User: The target is a DNA-binding protein, possibly just one domain of it, and the binder is an 86-residue minibinder.

Target sequence: MPVNRKELARRSAHIGNYDIGGVEELLKIVENVIVNALENGENVKFGKVCKWDIEEVSEKRAYDGLNKKYFTRPAKRIPKYKPLKRITDIELPVQKEEE

Starting binder: DNNNRDFARLQRQIGKLALDFMGGDMSVEEAKRRLRRLMREYMRKVKEGKLSDYQVRRLFRLLRIMMRMIERKEEEEREEEEEGSQ

Where do they meet?

Advisor: The binder's first and third helices lie against a target helix running from G21 through I34, the loop around Y18 and D19, and a strand ending at K45 and F46. All structures and outcomes here are computed, with no experiment behind them.

User: Take A18E/L19Q/R72S. Binder A18 sits against target L26, L19 against target V30, I34 and F46, and R72 grazes the target's Y18 loop. Stronger binder, weaker binder or no change?

Advisor: Much weaker, by prediction, with no reliable placement on the target. Polar side chains facing a greasy patch are a plausible cause, though the edits can't be separated.

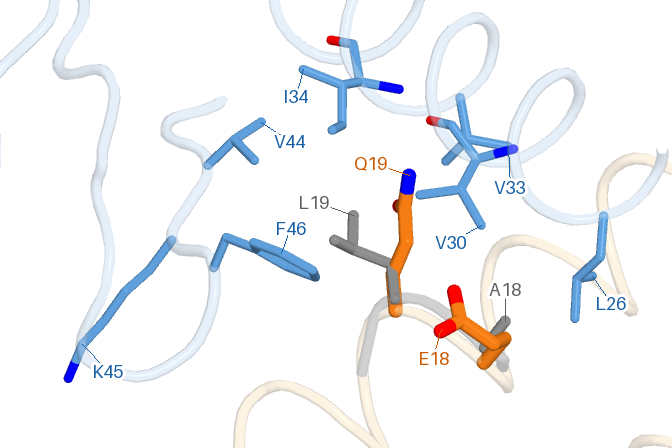
L19Q and A18E overlaid on the earlier pose near target L26, V30, I34 and F46, with old side chains gray, new ones orange and target residues blue. These views use one predicted model apiece and draw its polar contacts as dashes; the discussion ignores those that don't recur across predictions.

User: Does Q11H/A18Y/R68I improve binding? These binder positions rest on target I29, L26 and Y18, respectively.

Advisor: No, predicted binding is far worse, and the model finds no convincing arrangement. Tyrosine may be too large for the space alanine occupies.

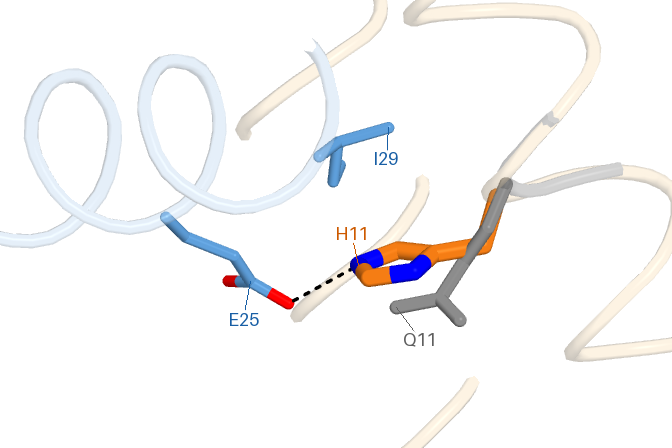
Q11H beside target E25 and I29.

User: With Q11A/R61G/R68K, should we expect improvement? Binder Q11 touches target I29, R68 touches target Y18, and R61 forms salt bridges with target D19 and E25.

Advisor: No, expect a decline. Binder A11 only grazes target I29, and G61 loses steady contact. Binder K68 and R72 hydrogen-bond to the target backbone at N17 and I15, but that probably can't offset the lost salt bridges.

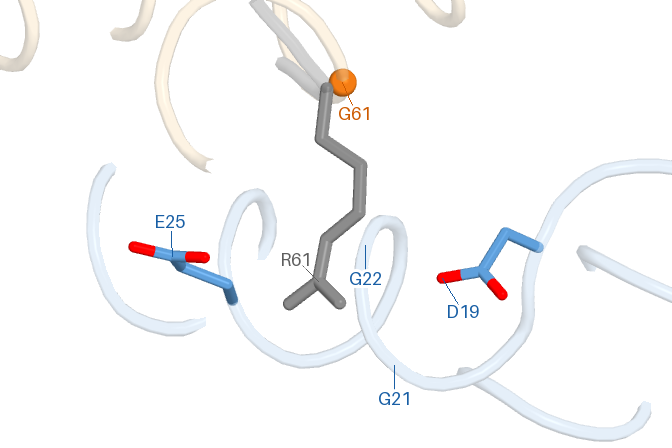
R61G near target D19, G21, G22 and E25.

User: How would you sort A18L/M22L/I65Y? Binder A18 meets target L26, M22 meets target F46, and I65 covers target G22 and V23.

Advisor: As a far weaker binder in the prediction, with no dependable pose. Extra bulk at binder positions 18 and 65 could keep the helices from seating.

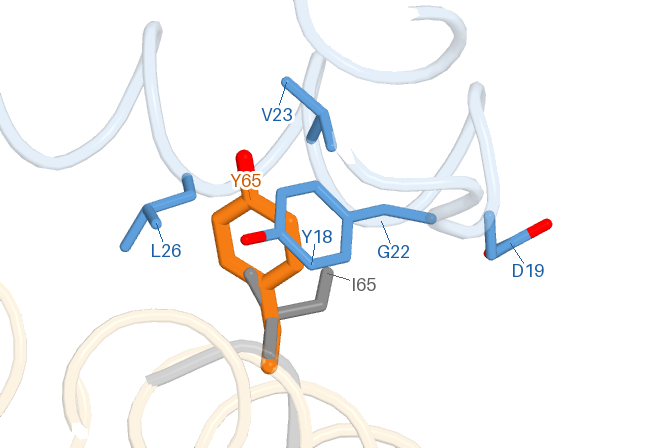
I65Y overlaid on the earlier pose near target Y18, G22, V23 and L26.

User: Does R12W/R58H/R61T help? Binder R12 brushes target V33, R58 pairs with target E25, and R61 with target D19 and E25.

Advisor: No, modelled binding is much worse. Binder W12 and K16 now lean on target V33, but H58 merely rests against target E25 and T61 hardly reaches the surface. Leaving the acids without their arginine partners is the likely cost.

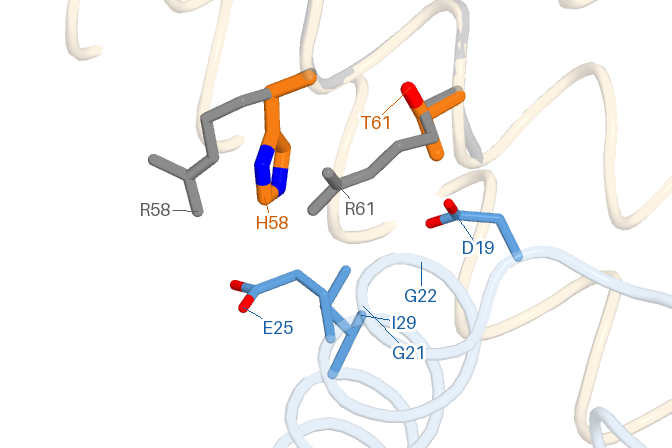
R61T and R58H near target D19, G22 and E25.

User: Should we expect a gain from Q11A/F21L/G23N? Binder Q11 touches target I29, F21 has no lasting contact, and G23 shares a backbone hydrogen bond with target G47.

Advisor: Yes, improvement is expected, and this candidate replaces the start as the best design so far. Binder N23 hydrogen-bonds to the backbone of target K45 and G47 and rests against K45. Binder A11 keeps target I29, while L21 makes no steady contact. Elsewhere, binder I65 gains target Y18 and M66 gains target L26, while L19 loses target I34 and M69 loses target Y18. Asparagine suits an exposed strand backbone, but the credit can't be given to one edit.

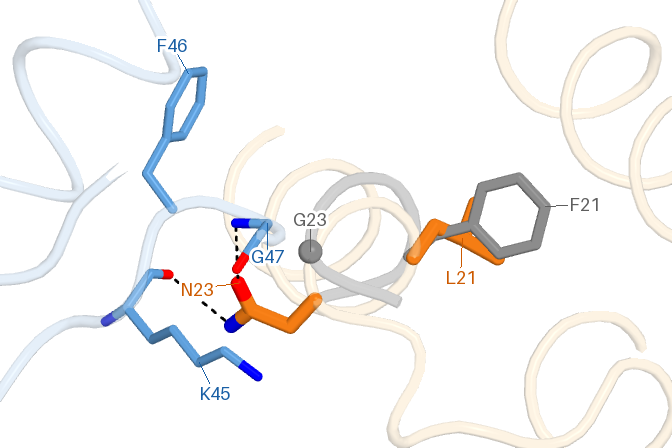
G23N and F21L near target K45, F46 and G47.

User: Stronger, weaker or unchanged with R61Q? Binder R61 lies over target G21 and G22 and bridges to D19 and E25.

Advisor: Far weaker, as computed. Binder Q61 just skims target D19. This edit stands alone, so it points directly to arginine, whose charge and reach probably let it serve both acids.

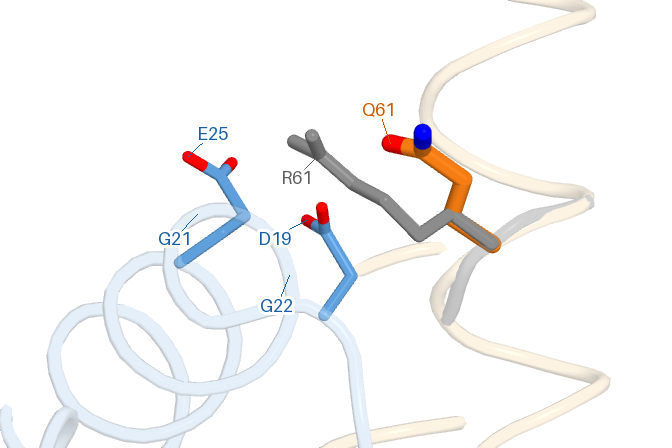
R61Q near target D19, G21, G22 and E25.

User: Does N23Y improve binding? Binder N23 holds the backbone of target K45 and G47.

Advisor: No, predicted binding falls sharply and the pose becomes uncertain. Glycine and asparagine both fit here, so the ring probably lacks room, and it can't reproduce the amide's hydrogen bonds.

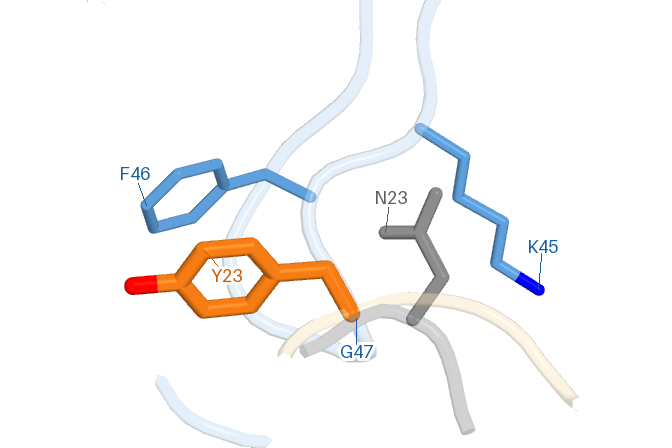
N23Y beside target K45, F46 and G47.

User: Would F60K/I65L/R72E be an improvement? Binder F60 has no stable contact, I65 covers target Y18, G22 and V23, and R72 grazes target I15, G16 and Y18.

Advisor: No, expect a decline. Binder K60 stays off the target, L65 trades target G22 for L26, and E72 hydrogen-bonds to target Y18. These contacts don't explain the loss.

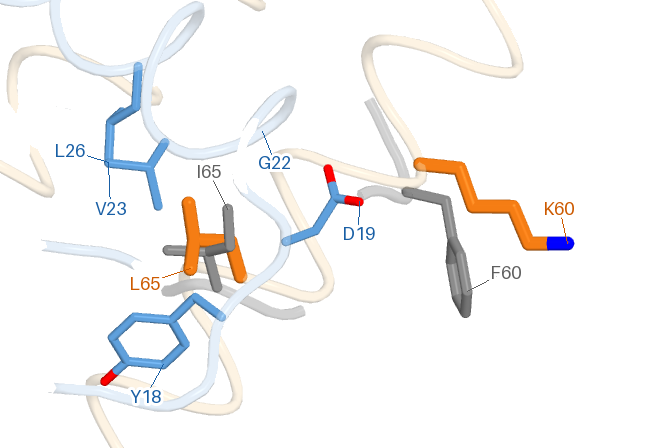
I65L and F60K, with target Y18, G22, V23 and L26.

User: Which bin does M22I fall into? Binder M22 lies against target F46.

Advisor: Stronger binder, by prediction, so it is carried forward in the best design so far. Binder I22 meets the same target F46. The contacts don't reveal why it gains, though a stiffer, branched side chain may fit the ring more snugly.

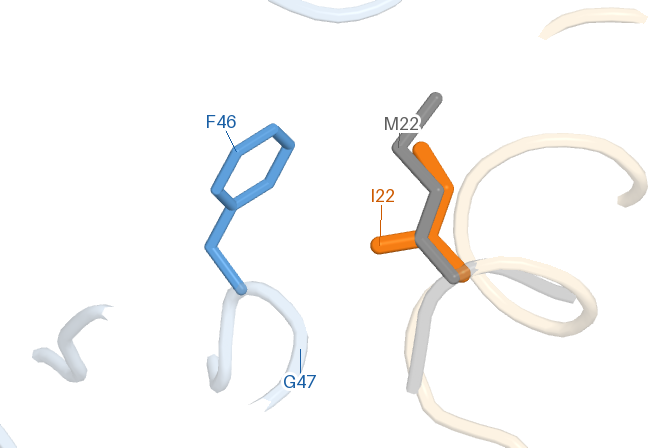
M22I beside target F46 and G47.

User: Does R68K help? Binder R68 now rests on target Y18 and hydrogen-bonds to the backbone of G16 and N17.

Advisor: No, it is roughly neutral in the model and isn't kept. Binder K68 retains target N17 and Y18 but lets go of G16. Either long, positive side chain seems adequate for this loop.

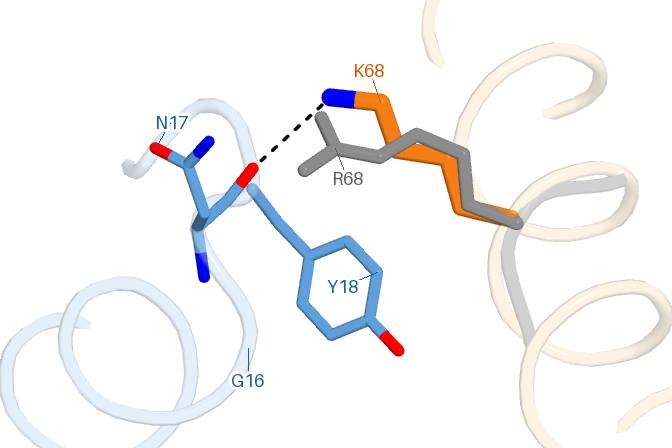
R68K near target G16, N17 and Y18.

User: Should A18V/R61Y/L62F improve the binder? Its A18 grazes target L26 and V30, R61 bridges target D19 and E25, and L62 lies on target E25, L26 and I29.

Advisor: No, expect a steep decline, with no trustworthy pose. Losing binder R61 could be enough, and the larger side chains may also crowd the target helix.

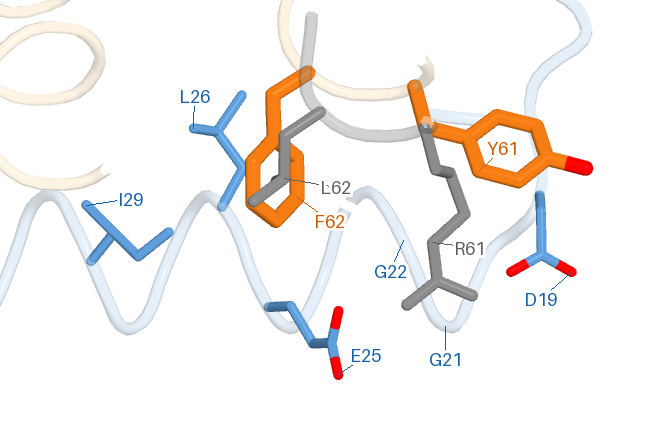
L62F and R61Y near target D19, E25, L26 and I29.

User: Where does M67H/R68K/S85N land? Binder R68 holds the target loop from G16 to Y18, while M67 and S85 make no steady contact.

Advisor: No change is predicted. Binder K68 behaves as before, and H67 and N85 stay clear of the target, which probably explains their small effect.

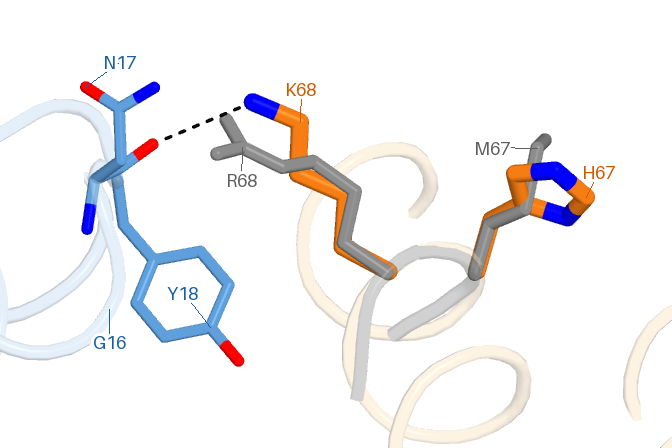
R68K and M67H, with target G16, N17 and Y18.

User: Does F7Y/R61F/I65M improve binding? Binder F7 brushes target E25, R61 pairs with target D19 and E25, and I65 covers target Y18, G22 and V23.

Advisor: No, computed binding is far worse. Binder Y7 gains a hydrogen bond to target E25, M65 adds target L26, and F61 lies on target D19 and G22. The salt bridges are gone, though, and neutral contacts apparently can't replace them.

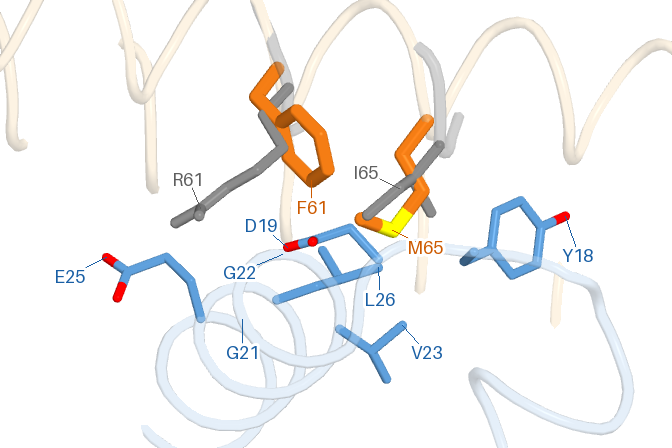
I65M and R61F near target Y18, D19, G22, E25 and L26.

User: Should we expect better from I14M/L19M/L62N? Binder I14 skims target L26, L19 touches target F46, and L62 lies on target E25, L26 and I29.

Advisor: No, expect a large drop, and the model can't place the binder with confidence. A polar asparagine against target L26 and I29 is the likeliest culprit, though it isn't isolated.

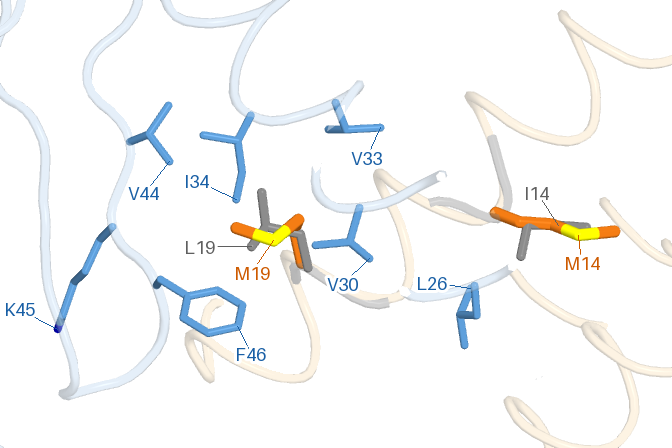
L19M and I14M near target L26, V30, I34 and F46.

User: How does I65L sort on its own? Binder I65 sits on target Y18, G22 and V23.

Advisor: No change, as modelled. Binder L65 keeps those partners and adds target L26, while binder R68 loses its bond to target G16 and other contacts shift. Either aliphatic shape seems to fit, which hints that the earlier F60K/I65L/R72E decline owes more to the other edits.

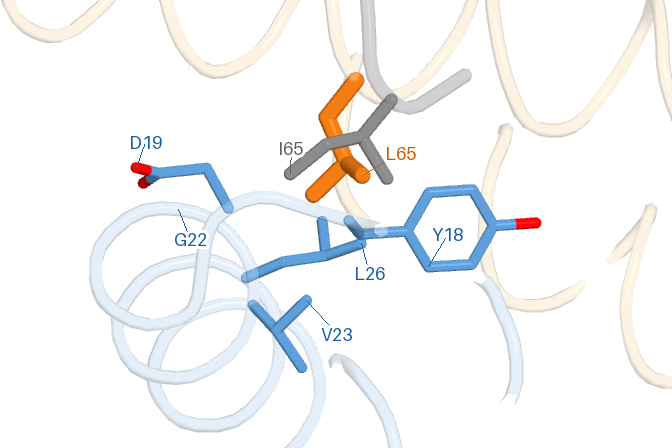
I65L near target Y18, G22, V23 and L26.

User: Does R12Q improve binding? Binder R12 only brushes target V33.

Advisor: No, the prediction is about neutral. Binder Q12 lightly touches target V33 and N36, so this rim position seems to contribute little.

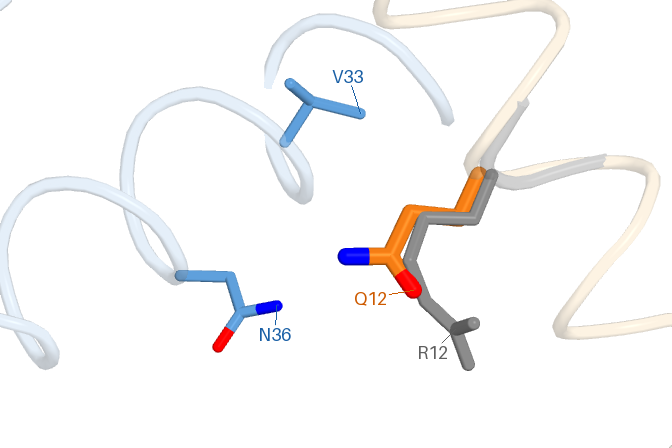
R12Q near target V33 and N36.

User: Would L19Y/I22V/M66F improve the binder? Its L19 and I22 both meet target F46, and M66 meets target L26.

Advisor: No, expect a severe decline, with no credible pose. The new rings may overfill the interface, and valine may cover target F46 less well.

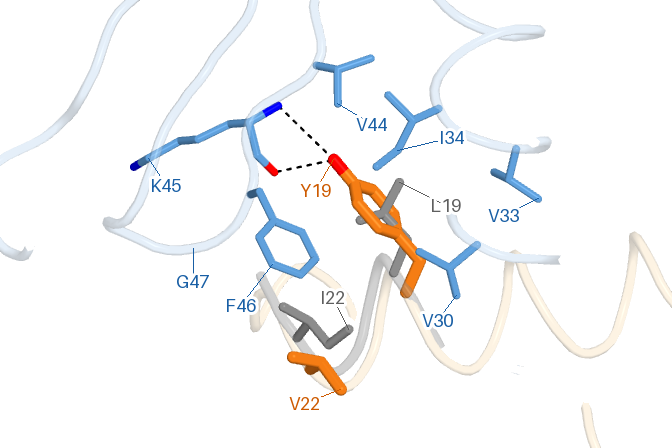
L19Y and I22V near target V30, I34 and F46.

User: Which design comes out best overall?

Advisor: The one carrying Q11A/F21L/M22I/G23N. It is predicted to bind far better than the start, with a confidently modelled interface.

Final sequence: DNNNRDFARLARQIGKLALDLINGDMSVEEAKRRLRRLMREYMRKVKEGKLSDYQVRRLFRLLRIMMRMIERKEEEEREEEEEGSQ

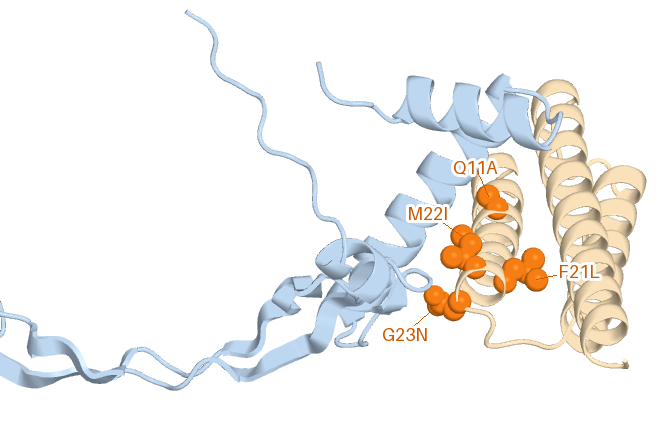
The final complex, with the target pale blue, the binder pale orange and side chains that differ from the start as orange spheres.

User: So what does this target want from a binder?

Advisor: The predictions favor arginine at binder position 61, facing target D19 and E25, with R58 supporting it at E25. Every candidate that replaces R61 fares worse. They also favor moderately sized hydrophobic side chains: binder L19 and I22 on target F46, L62 and M66 along the target helix at L26, and isoleucine or leucine at binder position 65.

At the edges, the predictions favor binder N23 against the backbone of target K45 and G47, and arginine or lysine at binder position 68 on the target's Y18 loop, which binder R72 also hydrogen-bonds to. Binder positions 12, 67 and 85 appear tolerant.

Avoid a neutral residue at binder position 61 and a bulky ring at 23. Enlarging binder A18, or putting polar or aromatic residues at 19 and 62, also looks unfavorable, though that evidence comes only from combined edits.